# Designing a minibinder against a bacterial short-chain dehydrogenase

The target was a bacterial short-chain dehydrogenase.

Target sequence: MTRIVITGANRGIGLEFVKQYAQEGAEIYALCRSPEEAAELKSIQGDIHIHKVDVTHESECQRFADELDEKSIDILINNAGVYGGDKQSLSNLDFDKFHATLETNLFGPLYMTTALYKNVKDSDNGKIITISSKMGSIGDSSGGMAIYRTSKTAINMAMHALASEAANDNVVFLNLHPGWVQTDMGGEQAPTTPPESVEGLRKVIAKANMTDSGHFYDFQGNELPW

Starting binder: RRRDDEVEDMVEFMMEMMMMGDGTAEQLADFMLQFLRSLEDDEEALEDVIRRMLEMFQKAAEKADDDGARRMLQEVMRRLEEYRKR

This is the structural model for those sequences.
Amino acid sequence: MTRIVITGANRGIGLEFVKQYAQEGAEIYALCRSPEEAAELKSIQGDIHIHKVDVTHESECQRFADELDEKSIDILINNAGVYGGDKQSLSNLDFDKFHATLETNLFGPLYMTTALYKNVKDSDNGKIITISSKMGSIGDSSGGMAIYRTSKTAINMAMHALASEAANDNVVFLNLHPGWVQTDMGGEQAPTTPPESVEGLRKVIAKANMTDSGHFYDFQGNELPW
Amino acid sequence: RRRDDEVEDMVEFMMEMMMMGDGTAEQLADFMLQFLRSLEDDEEALEDVIRRMLEMFQKAAEKADDDGARRMLQEVMRRLEEYRKR
């Protein structure tokens, strides 16, 4: 029985992770800010435990870890995220949104990871997964969207650094891009759907071992440039 | 080639925003139009980018399983068409 923690579980990629892992019979801790408003999450059949956690509050992350006590966690999926608002140009950079975006996209995953690390370490095959974005790649950047890109670059670097420190603990760290546009620059293919993305991401997660730790992959298992 | 990369990144970002459920169709459209205004000094390139964006968004809307995502994509395409006619 795989025990999985998913943040931002009430919508989008997070909700789809819950759906697909529930079909596999996983024990799921689905975290979101407002469970009362999460009707679709509540409707999913399975071994699902819904918890109110705002990942931007370290104390809430720690309280959740305390409630888990000594339960091992096989997979932590840091999925909660925001896009940074509509003012991300040099001429109109919104620093309030910048701060808030870093709280969710950078500090949130770090709060959760540090709070749950002992539980993931206690698993025989513990994995810490961070839903990042190819937008965070400096090597492959076309520019723009400075708030969002910065937040994803920052979490990429942070998790890469932590993976290096955790090398002897047998805990795999992956930064994953869910990939929405499947293109060879002018192909006819439609963007990837959430079900297709999550199916691919789950395969990458399942196959990952310590040789993959600290790396940046897309949902098809292709390594992305930093 | 650089312009192709920028179009792909803009579409990718808009799809990520929709899947996170963060942002409105108006906010996505405003982002897109801001990008297009940067191309207005090259009418041929601007028209090509608009055509490619409309094609990608149409494919995404046809494939979408979620009515909310479909409606959001349709609104973004409507805003793009209005811009094109000016």

All structures and binding effects described here came from computational prediction, not from laboratory measurement.

## Helices 2 and 3

On a quick pass, F31V with M56Q looked neutral for predicted binding. In binder helix 2, Val31 still touched the target's Asp86 and Met145 but no longer reached Tyr83. In helix 3, Gln56 traded target Val181 for Pro191. The parent sequence stayed as it was.

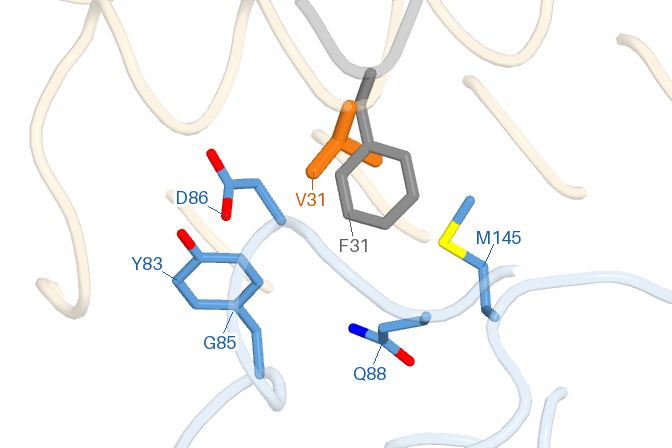
F31V near target Tyr83, Asp86 and Met145, with the old side chain gray, the new one orange and target residues blue. In every panel, a dashed line is a polar contact in that particular model; the text follows the consensus of the predictions, so the two can differ.

## Helix 1 and the adjoining loop

When E12W and E16W were introduced, the modelled complex was far weaker. The binder's Glu12 had hydrogen-bonded to target His177 and the backbone of Trp180 and Val181, and its Glu16 to Ser133 and Tyr148. The tryptophans made only packing contacts, and the binder shifted. Bulky rings were probably a poor substitute for carboxylates among these polar groups.

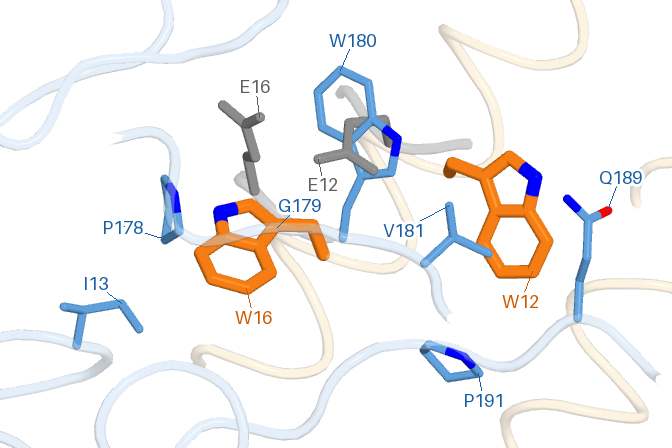
E12W and E16W with target Ile13, Pro178, Trp180 and Val181.

As for F13N with M20R, the binder was predicted to bind worse. Its Phe13 and Met20 had both rested against target Tyr83 and Tyr148, and neither replacement did. Arg20 gained a hydrogen bond to the backbone of target Asn79 but brought its positive charge close to Lys152. Lost hydrophobic packing and repulsion may both have contributed.

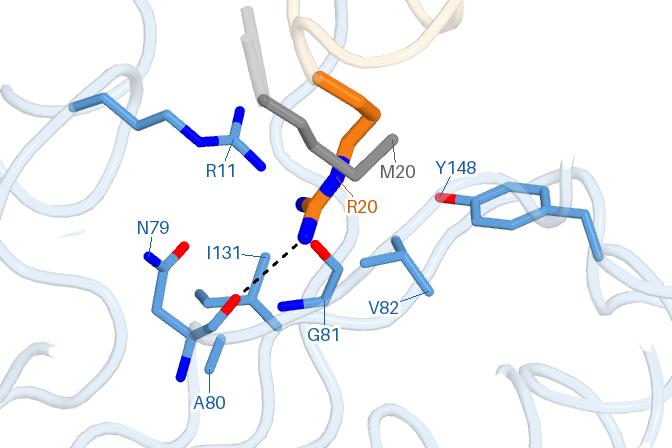
M20R with target Arg11, Asn79, Gly81 and Tyr148.

Once M17F and D22E were introduced, the design became a weaker binder in the model. Binder Phe17 lay against target Tyr83, as the methionine had. In the loop, Glu22 kept target Val82 but lost the aspartate's packing and backbone hydrogen bond with Tyr83, perhaps because the extra methylene misplaced the carboxylate.

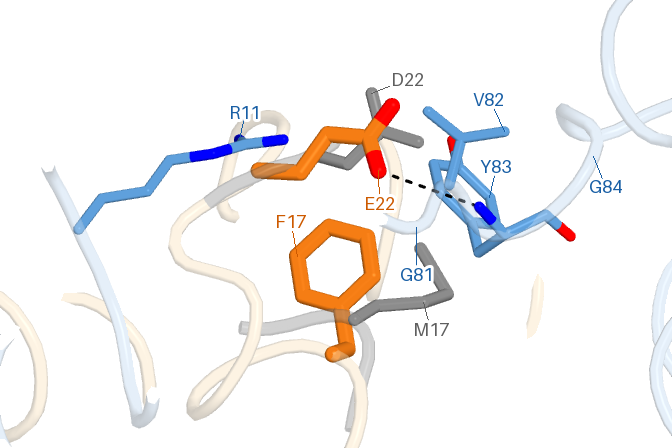
D22E and M17F with target Val82 and Tyr83.

F13A with G23F appeared to hurt predicted binding. Binder Ala13 reached only target Met145, giving up both tyrosines. Phe23 added packing on target Tyr83 where glycine had hardly made contact, but this apparently did not compensate. The parent sequence was still the starting design.

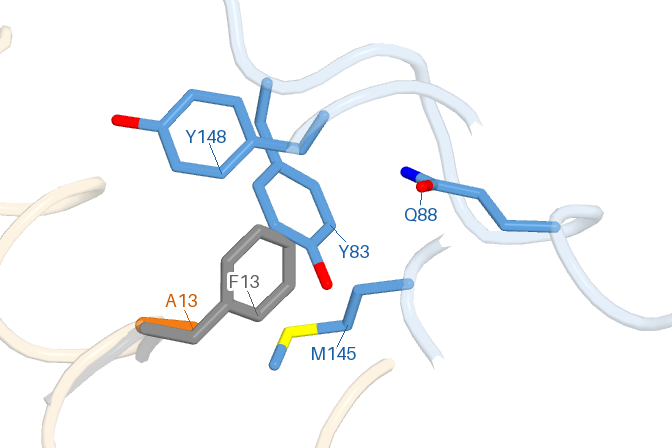
F13A with target Tyr83, Met145 and Tyr148.

With E8M and E16R, the computed complex was far weaker, and the binder could not be placed reliably, so no new contacts could be read. The mutations removed binder Glu8's salt bridge to target Lys134 and reversed the charge facing the hydroxyls of target Ser133 and Tyr148.

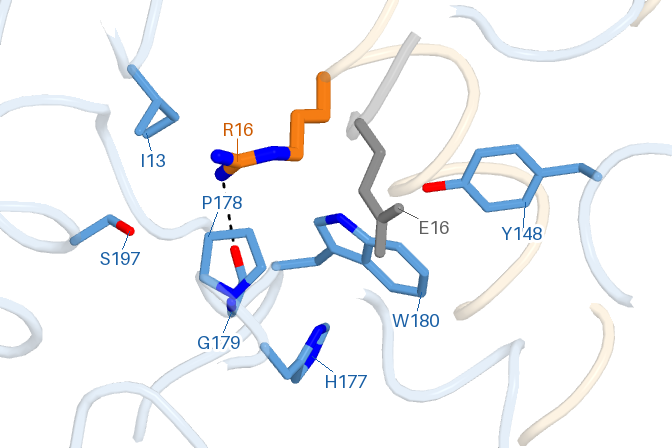
E16R with target Tyr148, His177 and Trp180.

## The edges of the interface

As for D5K, E8Q and K59R, the binder ended up with better predicted binding. Binder Lys5 formed a salt bridge and a backbone hydrogen bond with target Asp140, although it also approached the like-charged Lys134. Gln8 gave up the salt bridge to target Lys134 and settled against Trp180. Arg59 hydrogen-bonded to the backbone of target Gly187 instead of Glu188. The new charge pair was a plausible contributor, but no mutation was tested alone. This candidate became the parent sequence.

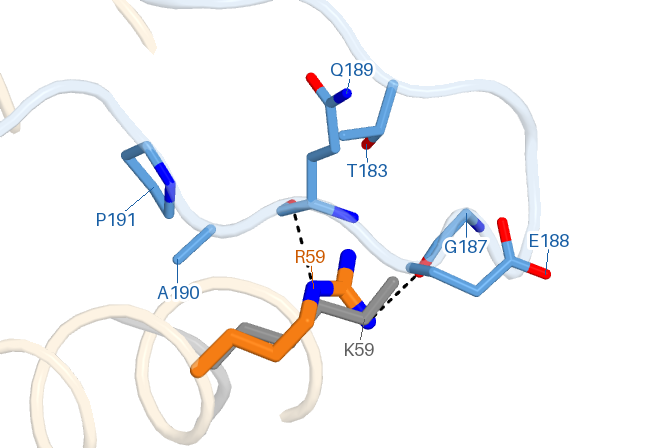
K59R with target Gly187, Glu188 and Ala190.

After Q34E and K63L, the design was a weaker binder by prediction. Its Gln34 had hydrogen-bonded to target Asn92 and the backbone of Asp86, whereas Glu34 held no lasting contact. Leu63 lost the lysine's salt bridge to target Glu196 and only grazed Thr193. Both mutations removed hydrogen-bond donors, which may explain the decline.

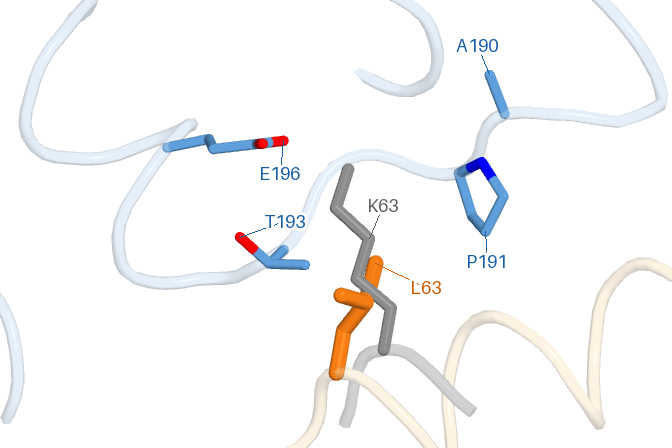
K63L with target Ala190, Thr193 and Glu196.

## Around target Tyr148, Trp180 and Pro191

A quick look at E16D with A69Q suggested a gain in predicted binding. Binder Asp16 kept the hydrogen bonds to target Ser133 and Tyr148 and packed against Tyr148 rather than His177, so a shorter acid could still reach both hydroxyls. Gln69, in helix 4, touched target Pro194, which alanine had not. Either could have helped, and both entered the parent sequence.

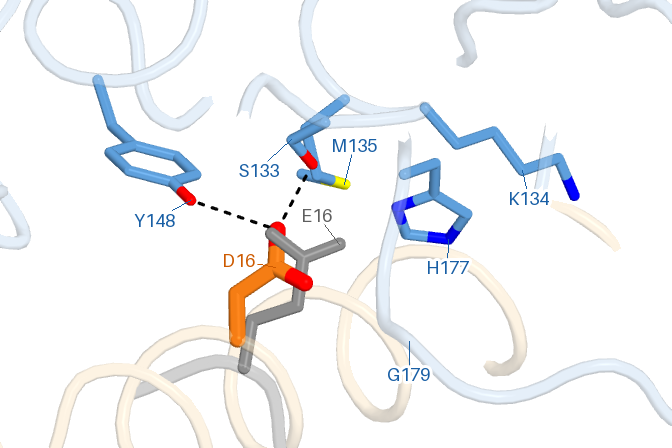
E16D with target Ser133, Tyr148 and His177.

When M17A and A60F were introduced, the modelled complex was essentially no different. Binder Ala17 still touched target Tyr83, while Phe60 extended from target Pro191 onto Trp180 and Val181. The extra aromatic packing either added little or offset the smaller residue at 17. Neither mutation was kept.

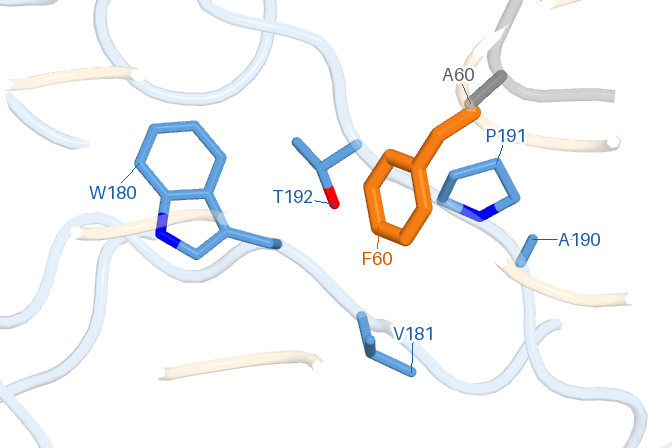
A60F with target Trp180, Val181 and Pro191.

As for M15F with F31V, the binder was expected to bind better, and this became the parent sequence. Binder Phe15 kept target Pro191 but left Trp180, and Val31 only brushed target Tyr83 and Asp86. Aromatic rings often sit well against proline, and F31V had earlier been part of a neutral pair, which hinted at Phe15. The contacts themselves did not explain the gain.

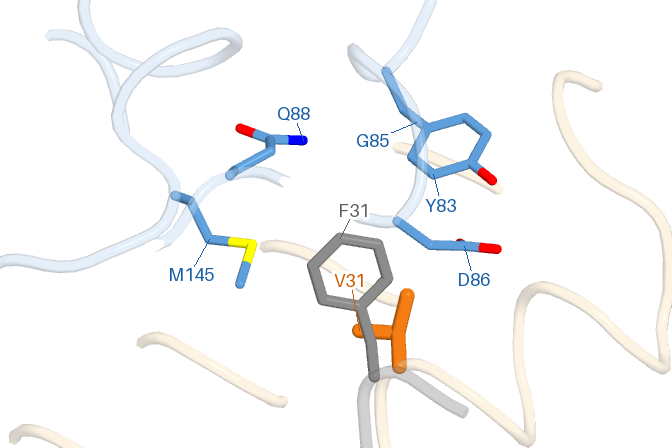
F31V with target Tyr83, Gly85 and Asp86.

Once V11M and K63Y were introduced, predicted affinity fell. Binder Met11 lost the valine's contact with target Trp180. Tyr63 lay against target Thr193 and Pro195 but gave up the Glu196 salt bridge and the hydrogen bond to Pro191's backbone. The binder shifted, taking its Phe15 off Pro191. As with leucine, an uncharged residue at 63 accompanied a decline, so the candidate was dropped.

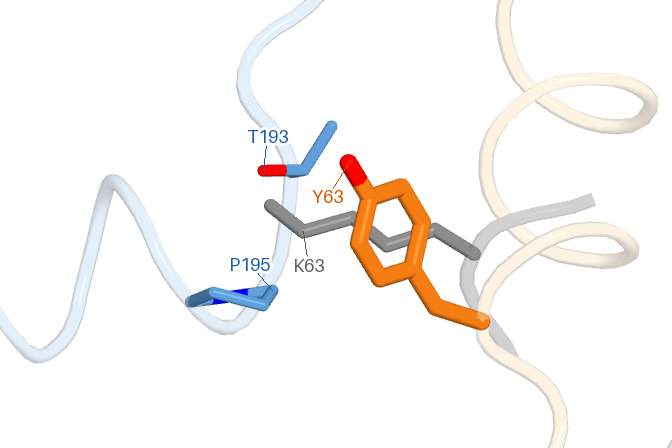
K63Y with target Thr193 and Pro195, the old binder overlaid on the new pose.

## Contacts with target Arg11, Ser133 and Ser142

E6Y, D22N and R59K together seemed to hurt modelled binding. Binder position 6 only skimmed target Ser142 before and after. Neutral Asn22 lost the salt bridge that Asp22 was by then making with target Arg11, along with its contacts to Val82 and Tyr83. Lys59 kept the hydrogen bond to target Gly187 but lost Glu188. Positions 22 and 59 were therefore the likelier causes.

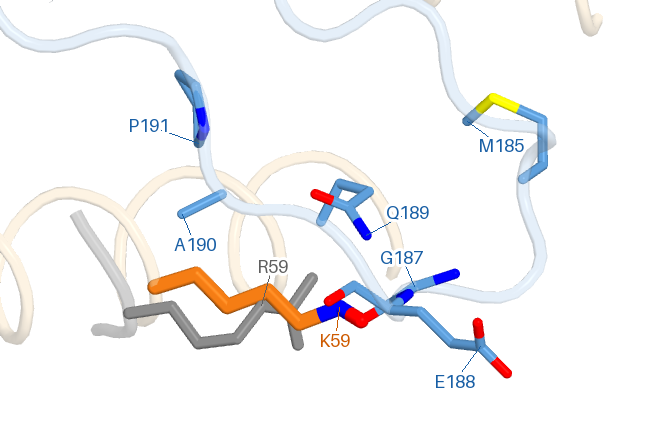
R59K with target Gly187, Glu188 and Ala190.

When D9M, D16I and R52Y were introduced, the predicted complex was far weaker. Binder Met9 touched target Met135 but lost the aspartate's salt bridge to Arg149 and hydrogen bonds to Ser142. Ile16 could not hydrogen-bond to target Ser133 or Tyr148. Tyr52 packed on target Met185 as arginine had, pointing to the two lost acids as the probable cause.

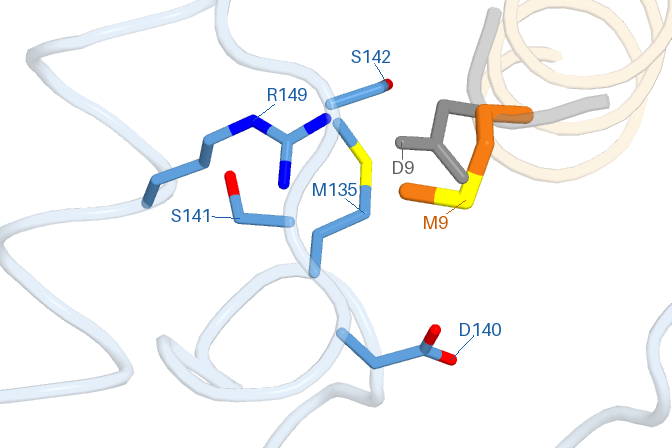
D9M with target Met135, Ser142 and Arg149.

As for R2H, D16N and M20Q, the binder came out far worse in predicted binding. Its His2 lost the hydrogen bond to target Ser142's backbone. Asn16, though nearly the same shape as aspartate, held target Ser133 but not Tyr148. Binder Gln20 kept its backbone hydrogen bond to target Arg11 but lost all the methionine's packing. Similar size apparently could not replace charge or hydrophobicity.

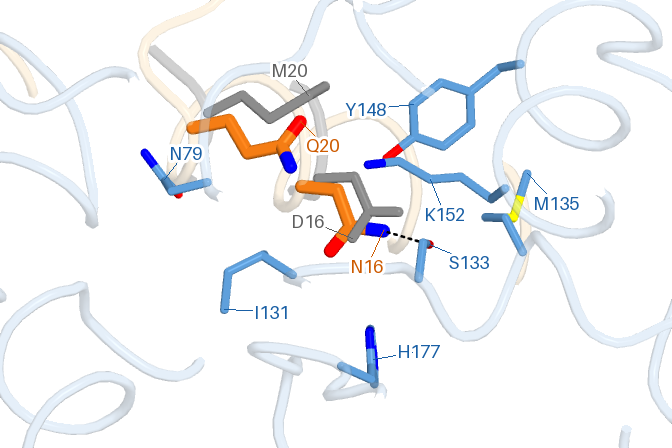
M20Q and D16N with target Ser133, Tyr148 and Lys152.

## The periphery

With E6K, V31T and M53L, the design became a weaker binder in the prediction. Binder Lys6 remained marginal beside target Ser142, Thr31 lost faint contact with target Tyr83 and Asp86, and position 53 had no stable contact either way. Binder Arg2 also lost its hydrogen bond to Ser142, but these small changes offered no clear explanation. The parent sequence was retained.

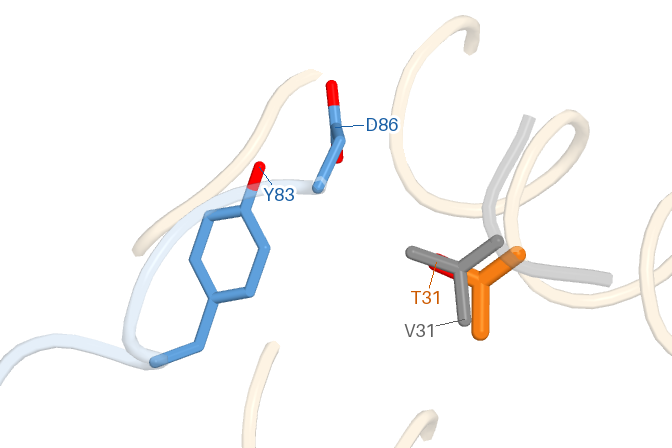
V31T with target Tyr83 and Asp86.

## What the target wants from a binder

The best design carried D5K, E8Q, M15F, E16D, F31V, K59R and A69Q. Its predicted binding was far better than the starting design's, and its interface was modelled with confidence.

Final binder: RRRDKEVQDMVEFMFDMMMMGDGTAEQLADVMLQFLRSLEDDEEALEDVIRRMLEMFQRAAEKADDDGQRRMLQEVMRRLEEYRKR

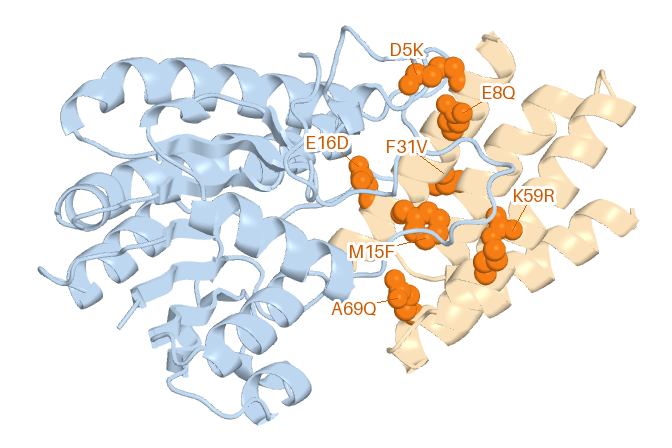
The final complex, with the target pale blue, the binder pale orange and side chains that differ from the start as orange spheres.

Because mutations came in groups, advice on single positions is inferred. The predictions favored acids along binder helix 1: Asp9 for target Ser142 and Arg149, Glu12 for His177 and the Trp180 backbone, and Asp or Glu at 16 for Ser133 and Tyr148. Every candidate without an acid at 16 fared far worse.

Beside these, the models favored hydrophobic Phe13 and Met20 against target Tyr83 and Tyr148, and a short acid at binder position 22 next to target Arg11. At the edges, they favored binder Lys5 by target Asp140, Arg59 by the Gly187 and Glu188 backbone, and Lys63 by Glu196. Binder Phe15 and Gln69 were accommodated against target Pro191 and Pro194, while binder positions 17 and 60 appeared more forgiving.

The changes to avoid, according to the predictions, were replacing the acids at 9, 12, 16 and 22, putting small or polar residues at 13 and 20, and removing the positive charge at 63.